Mutations in a minibinder designed against a ribonuclease P protein

Target, the ribonuclease P protein component from Erysipelotrichia: MKKELRVKTNEEFQKIITCGKCKTSHSFVMCYYPTEKERDRIGISVGKKIGNAVIRNKVKRQVRMMVQQSCNFKTGYDYIFIVRTNYLKFDYQKNKNDLSRLYNSVYNR

Starting minibinder, 84 residues: DEEEEALDELITLVEMIAVINEFEEEDEDEEISQRNIFILLRNIARLVKRHPSVLKNVRALLKEFGLEEYWKLFAILLKLAFSQ

The predicted pose of the binder on its target:
Amino acid sequence: MKKELRVKTNEEFQKIITCGKCKTSHSFVMCYYPTEKERDRIGISVGKKIGNAVIRNKVKRQVRMMVQQSCNFKTGYDYIFIVRTNYLKFDYQKNKNDLSRLYNSVYNR
Amino acid sequence: DEEEEALDELITLVEMIAVINEFEEEDEDEEISQRNIFILLRNIARLVKRHPSVLKNVRALLKEFGLEEYWKLFAILLKLAFSQ
Repeated sequence: MKKELRVKTNEEFQKIITCGKCKTSHSFVMCYYPTEKERDRIGISVGKKIGNAVIRNKVKRQVRMMVQQSCNFKTGYDYIFIVRTNYLKFDYQKNKNDLSRLYNSVYNR
Repeated sequence: DEEEEALDELITLVEMIAVINEFEEEDEDEEISQRNIFILLRNIARLVKRHPSVLKNVRALLKEFGLEEYWKLFAILLKLAFSQ
């Protein structure tokens, strides 16, 4: 995922979480907030409750892959995906389908 | 079911607080993080006012996410929510 497509700072993360709207699924909380930039940005948060650093980095890589496969970056919003502990109960494909359904619920064509 | 939806909303708000709490380790941003945690705790208090049955879950959830230190502030915000 290109650097300009990432939410970069803690302040930006917090703005989206507190000022945006949120939708939930079994594996994710997705918060979204309007952007004035030409392209959407996406941030991924994997908290300490998910696991140790090895597990968290693996999960973050998996979710980045899901985002690249499911998101078009032209919806007019910035997004934060917060990974829930239920993520660990499901395989990659089920979590990818879950993320895709959440994302598409905001942006319908 | 209405109670199940309210519980999920509570869990979601606690998850959001946990994310922001992990950012507050950095000195310069502590004030911003604490303000945002206050806002989210106030949203939990408003949720409890709308759905009192979830109150029994709040302290346990805060503890589960390592946020029990916010219980006293939440209790104050809850009292304020019911006074309005």

The site combined a helical stretch of the target from Asn10 to Thr18, strand residues including Cys22, Thr24, Val29 and Ile82, and the basic side chains Lys48, Lys49 and Arg84. The binder's first helix made most of the contacts, its second lay against target Glu11, Gln14 and Thr18, and its third reached target Lys49. All structures were computed, and every effect on binding was a prediction, not a measurement. Each design was compared with the template, the best sequence up to that point.

The first design had glutamate in place of Val19 and leucine in place of Phe23, and the predicted verdict was a greatly impaired binder. Val19 had rested on target Ile17, Ser45 and Ile82, and Phe23 on target Asn10, Phe13 and Gln14. No reliable pose emerged. Burying a charge and removing an aromatic ring were both plausible causes.

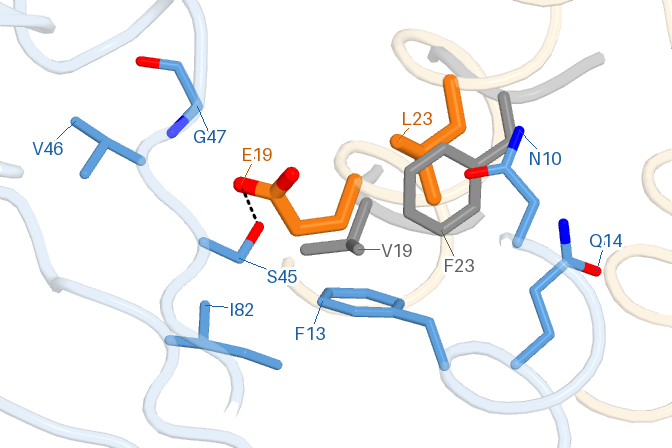
Glutamate in place of Val19 and leucine in place of Phe23 near target Phe13 and Ile82, with old side chains gray, new ones orange and target residues blue. Dashes in these pictures mark polar contacts in a single prediction; only those that persist from model to model count as bonds in the text.

Carrying tryptophan in place of Thr12 and tyrosine in place of Glu15, the binder was predicted to be far weaker. Thr12 had sat against target Thr24 and Val29, while Glu15 formed a salt bridge with target Arg84. The variant could not be placed with confidence, perhaps because the rings crowded the strands or because the charge pair was gone.

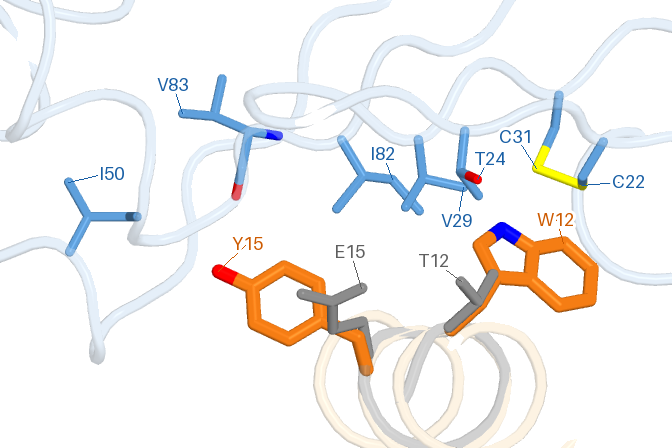
Tryptophan in place of Thr12 and tyrosine in place of Glu15, overlaid on the earlier pose near target Thr24, Val29 and Ile82.

With asparagine in place of Asp8 and isoleucine in place of Thr12, the computed verdict was impairment. Isoleucine kept threonine's packing partners, but neutral asparagine lost both the hydrogen bond to target Thr24 and the salt bridge to target Arg84. Either that loss or isoleucine's bulk could have been responsible.

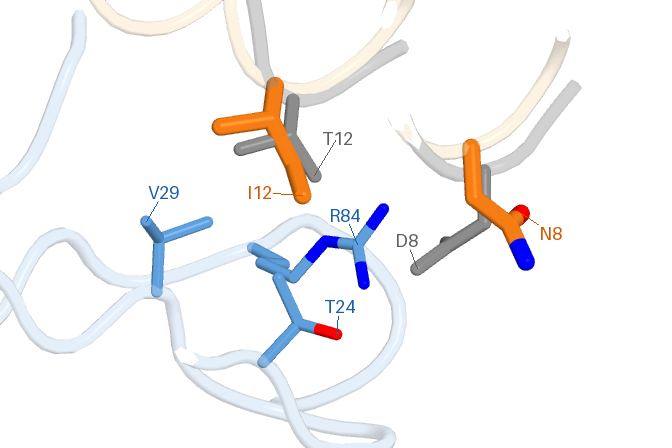
Asparagine in place of Asp8 and isoleucine in place of Thr12, with target Thr24, Val29 and Arg84.

For histidine in place of Glu22 and methionine in place of Glu25, the modelled result was a large loss. Glu22 had lain against target Gly47 and Lys48, hydrogen-bonding to the lysine's backbone, whereas Glu25 only grazed that lysine. The pose became uncertain, possibly because two acids had been removed beside a basic patch.

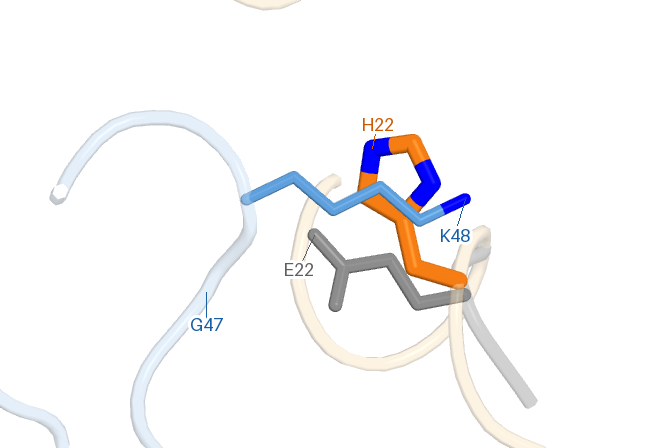
Histidine in place of Glu22, overlaid on the earlier pose beside target Gly47 and Lys48.

Valine in place of Thr12, with glycine in place of Asp27, produced tighter predicted binding, and this design became the template. Valine retained the contacts with target Thr24 and Val29, and its threonine-like shape without the hydroxyl may have suited that partly nonpolar surface. Loop position 27 made no lasting contact in either form, although an indirect contribution from glycine remained possible.

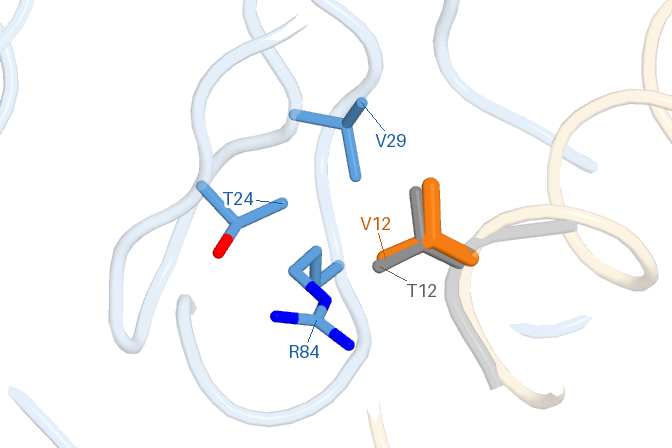
Valine in place of Thr12, with target Thr24, Val29 and Arg84.

The predicted effect of alanine in place of Glu28 was positive, and the mutation was carried forward. The loop glutamate had made no stable contact, whereas alanine settled against target Asn10, and a backbone hydrogen bond appeared between binder Asp29 and target Glu11. A small, uncharged residue probably let the loop approach this acid-bearing end of the target helix.

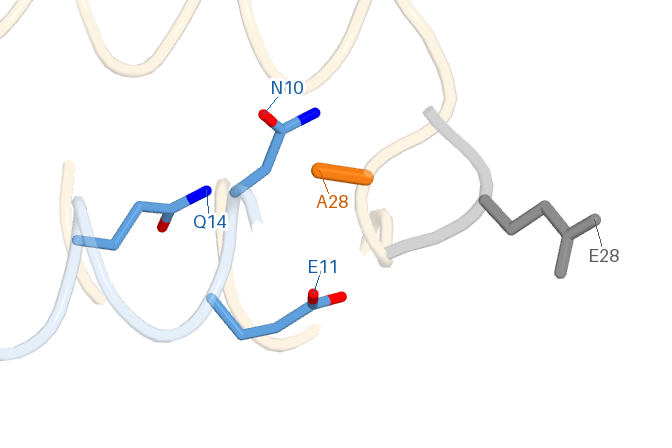
Alanine in place of Glu28, with target Asn10, Glu11 and Gln14.

Serine in place of Glu22 and leucine in place of Ile32 were judged computationally to impair the binder. Leucine pressed more closely on target Glu11 and Gln14, but serine, presumably too short, lost contact with target Gly47 and Lys48. The hydrogen bond from binder Asp29 also disappeared.

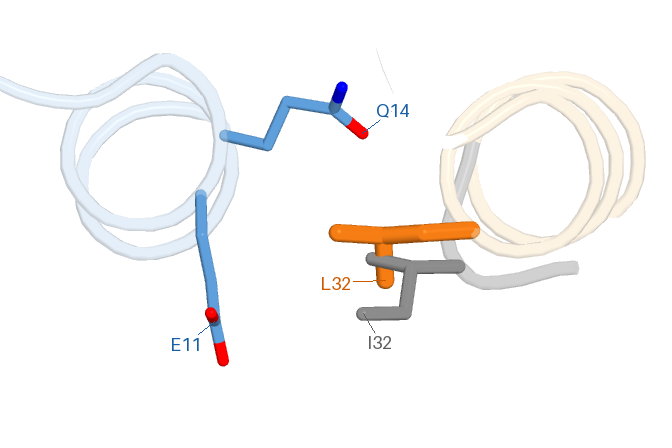
Leucine in place of Ile32, with target Glu11 and Gln14.

Carrying tyrosine in place of Glu25, the binder was expected to be much weaker than the template. Glu25 had by then formed a salt bridge with target Lys48; tyrosine lay against target Asn10 instead. The pose shifted, separating binder Val19, Phe23 and Ala28 from target Ile17, Phe13 and Asn10, respectively. The new contact apparently came at the expense of the overall fit.

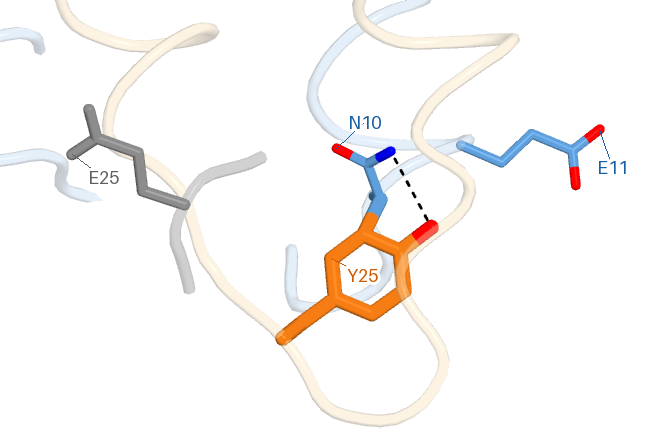
Tyrosine in place of Glu25 near target Asn10 and Glu11, with the old binder overlaid on the new pose.

When alanine was introduced in place of Val19 and glycine in place of Ser33, the prediction was impairment. Alanine kept target Ile82 but exchanged target Ile17 for Phe13, and glycine could not make serine's hydrogen bond to target Gln14. The Asp29 bond was lost again, and new packing by binder Ile20 and Phe23 seemingly did not compensate.

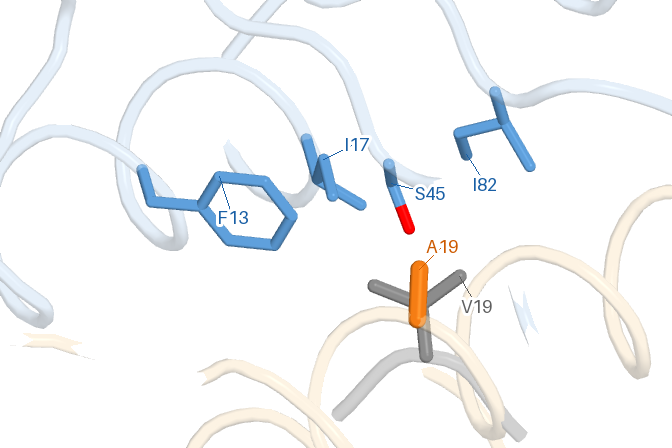
Alanine in place of Val19, with target Phe13, Ile17, Ser45 and Ile82.

For proline in place of Glu22, the computed result was a large loss. The contacts with target Gly47 and Lys48 vanished from this position, although binder Glu24 now touched the lysine. Binder Val19 and Phe23 also lost packing. Proline lacks a backbone amide hydrogen, so it may have distorted the helix as well as removing the acid.

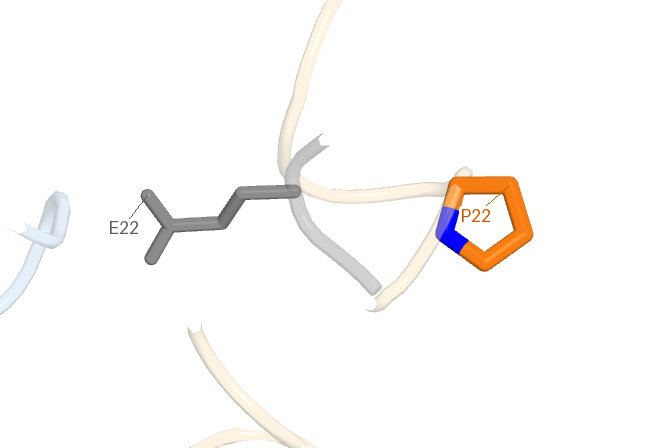
Proline in place of Glu22, with the old binder overlaid on the new pose and no target residue near enough to draw.

Glutamate in place of Ser33, with glutamine in place of Glu64, produced far weaker predicted binding. Ser33 had hydrogen-bonded to target Gln14, and Glu64 had paired with target Lys49. With both changed, no dependable pose was found, and the cost could not be assigned to either.

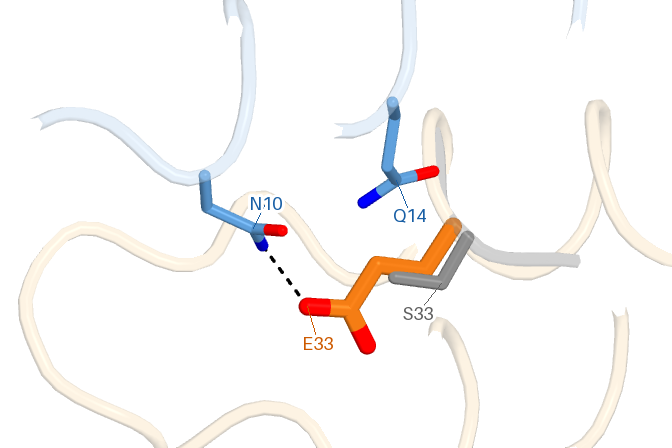
Glutamate in place of Ser33, with target Asn10 and Gln14.

The modelled effect of histidine in place of Phe65 was negative. Both rings touched target Lys49, but neighbouring binder Glu64 lost its packing against that residue. The smaller, more polar ring was probably a poorer support for the lysine's hydrocarbon chain.

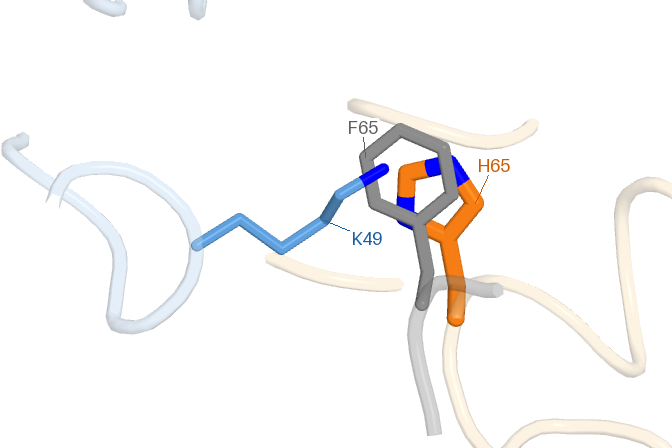
Histidine in place of Phe65, beside target Lys49.

For tryptophan in place of Glu22, the predicted verdict was a severely impaired binder. The ring still touched target Lys48, but the backbone hydrogen bond and the contact with target Gly47 were gone, and binder Met16 parted from target Cys22. Bulk apparently could not replace glutamate's combination of reach, charge and hydrogen bonding.

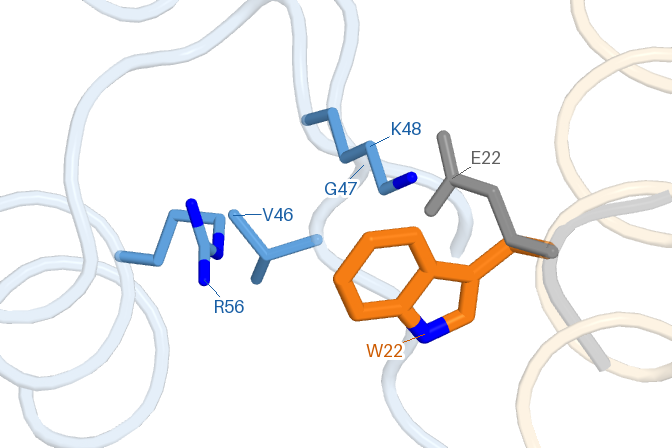
Tryptophan in place of Glu22, with target Val46, Gly47, Lys48 and Arg56.

Carrying isoleucine in place of Val12 and serine in place of Glu26, the binder was predicted to be far weaker. Isoleucine still met target Thr24 and Val29, and serine gave up only a marginal contact with target Asn10. These small changes did not explain so large a loss.

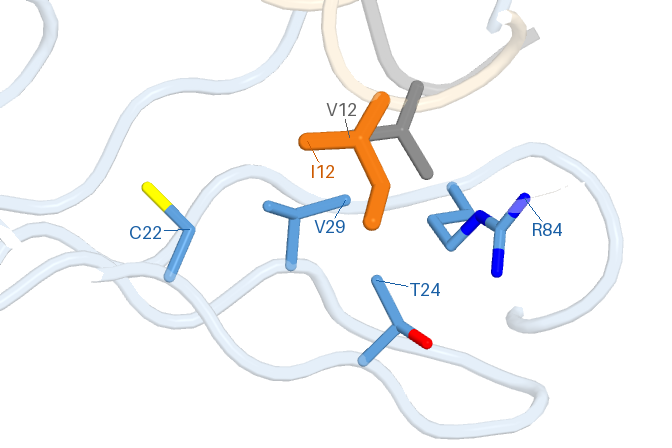
Isoleucine in place of Val12, with target Cys22, Thr24, Val29 and Arg84.

With asparagine in place of Asp8 and glutamine in place of Asn36, the computed verdict was marked impairment. The salt bridge to target Arg84 dwindled to a glancing contact. Glutamine stayed on target Thr18 but lost the hydrogen bond to target Gln14, perhaps because its amide reached too far. Binder Val19 also left target Ile17, and the Asp29 bond was lost.

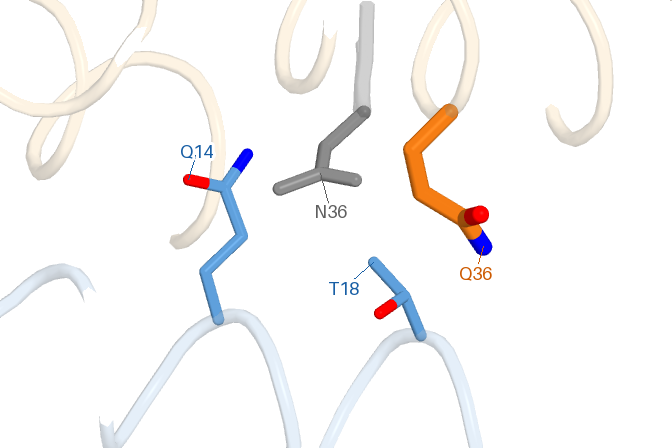
Glutamine in place of Asn36, with target Gln14 and Thr18.

For arginine in place of Met16 and tyrosine in place of Phe65, the predicted result was a gain, and both entered the template. Arginine preserved methionine's packing on target Ile17 and Cys22, added target Cys31, and hydrogen-bonded to the backbone of target Ile17, Thr18 and Gly20. Its guanidinium group plausibly capped the exposed carbonyls at the end of the target helix. Tyrosine stayed on target Lys49, and binder Ile20 and Ile39 gained contacts with target Ile17 and Thr18, respectively, though the Asp29 bond lapsed. Arginine seemed the likelier contributor, but neither mutation was tested alone.

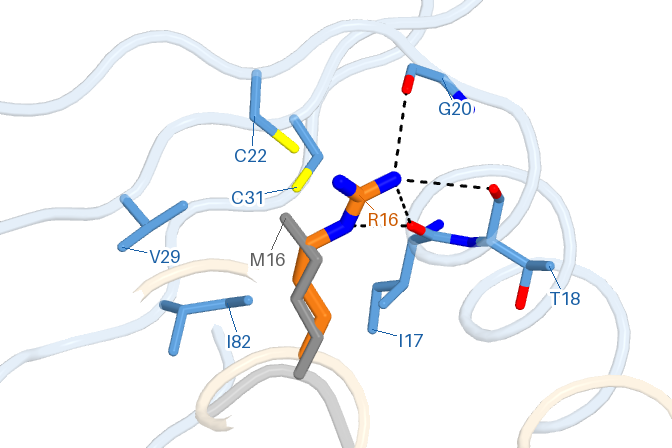
Arginine in place of Met16, with target Ile17, Thr18, Gly20, Cys22 and Cys31.

Valine in place of Ile20, with aspartate in place of Glu25, produced weaker predicted binding. Aspartate maintained the salt bridge to target Lys48, while valine kept target Gln14 but no longer reached target Ile17. The missing nonpolar contact was the more visible cost of shortening the two side chains.

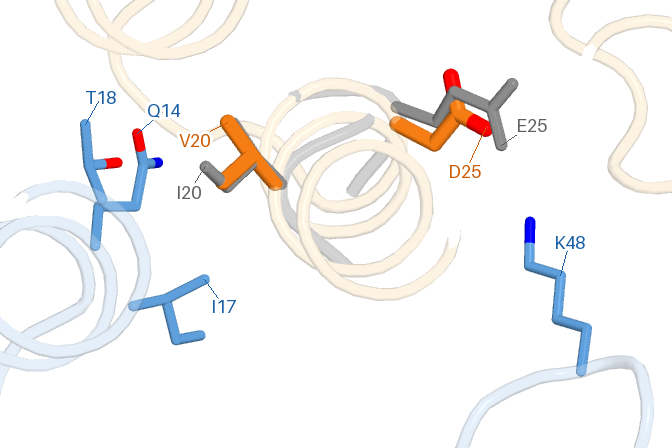
Valine in place of Ile20 and aspartate in place of Glu25, with target Gln14, Ile17, Thr18 and Lys48.

The computed effect of leucine in place of Ile20 and phenylalanine in place of Ile32 was strongly negative. Leucine added target Thr18 to its partners, and phenylalanine moved from target Glu11 to Gln14. Binder Val12 and Glu15 gained packing on the strands, but Glu15 lost its salt bridge to target Arg84, and binder Ile39 and Leu40 left target Thr18. The altered shapes may have disturbed the seating of both helices.

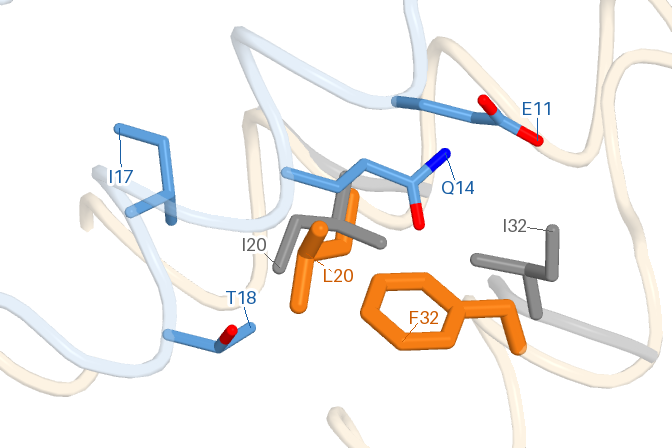
Leucine in place of Ile20 and phenylalanine in place of Ile32, with target Glu11, Gln14, Ile17 and Thr18.

Leucine in place of Ile32 and phenylalanine in place of Leu40 were predicted to impair the binder greatly. Position 32 traded target Glu11 for a faint contact with Gln14, while phenylalanine remained on target Thr18. Farther away, binder Val12 slid from target Thr24 and Val29 to Cys22, and Glu15 again lost its salt bridge, suggesting that changes in the second helix had displaced the first.

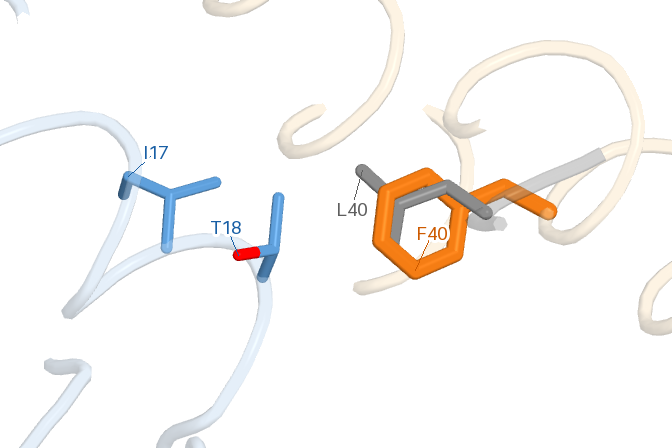
Phenylalanine in place of Leu40, with target Ile17 and Thr18.

The best design overall therefore differed from the start at Val12, Arg16, Gly27, Ala28 and Tyr65. Its modelled interface was confident, and its predicted binding was far better than that of the starting design.

Final sequence: DEEEEALDELIVLVERIAVINEFEEEGADEEISQRNIFILLRNIARLVKRHPSVLKNVRALLKEYGLEEYWKLFAILLKLAFSQ

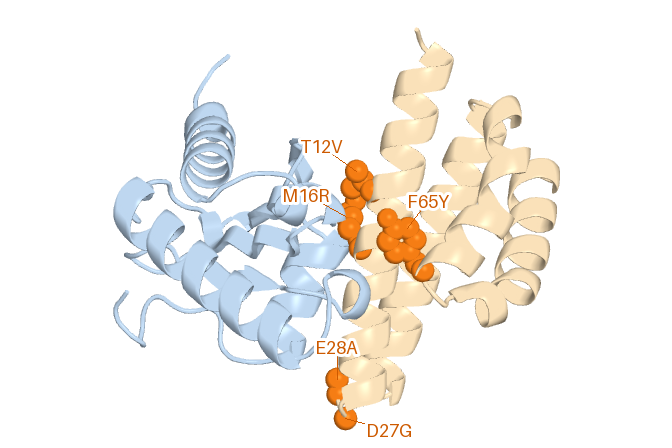
The final complex, with the target pale blue, the binder pale orange and side chains that differ from the start shown as orange spheres.

The predictions favored a closely fitted nonpolar centre, with binder Val19, Ile20 and Phe23 around target Phe13, Ile17 and Ile82, and a compact valine at binder position 12 against target Thr24 and Val29. They favored arginine at position 16, facing the end of the target helix, and alanine at position 28, beside target Asn10. Short polar side chains at binder positions 33 and 36 suited target Gln14, flanked by the aliphatic Ile32, Ile39 and Leu40. The target's basic residues were best met by binder acids: Glu15 at Arg84, Glu22 and Glu25 at Lys48, and Glu64 at Lys49, with a six-membered aromatic ring alongside at position 65. Designs that removed these acids or Asp8, charged or shrank the nonpolar centre, or placed aromatic rings at binder positions 12, 22, 25, 32 or 40 were all predicted to bind less well, although many of those mutations were examined only in pairs.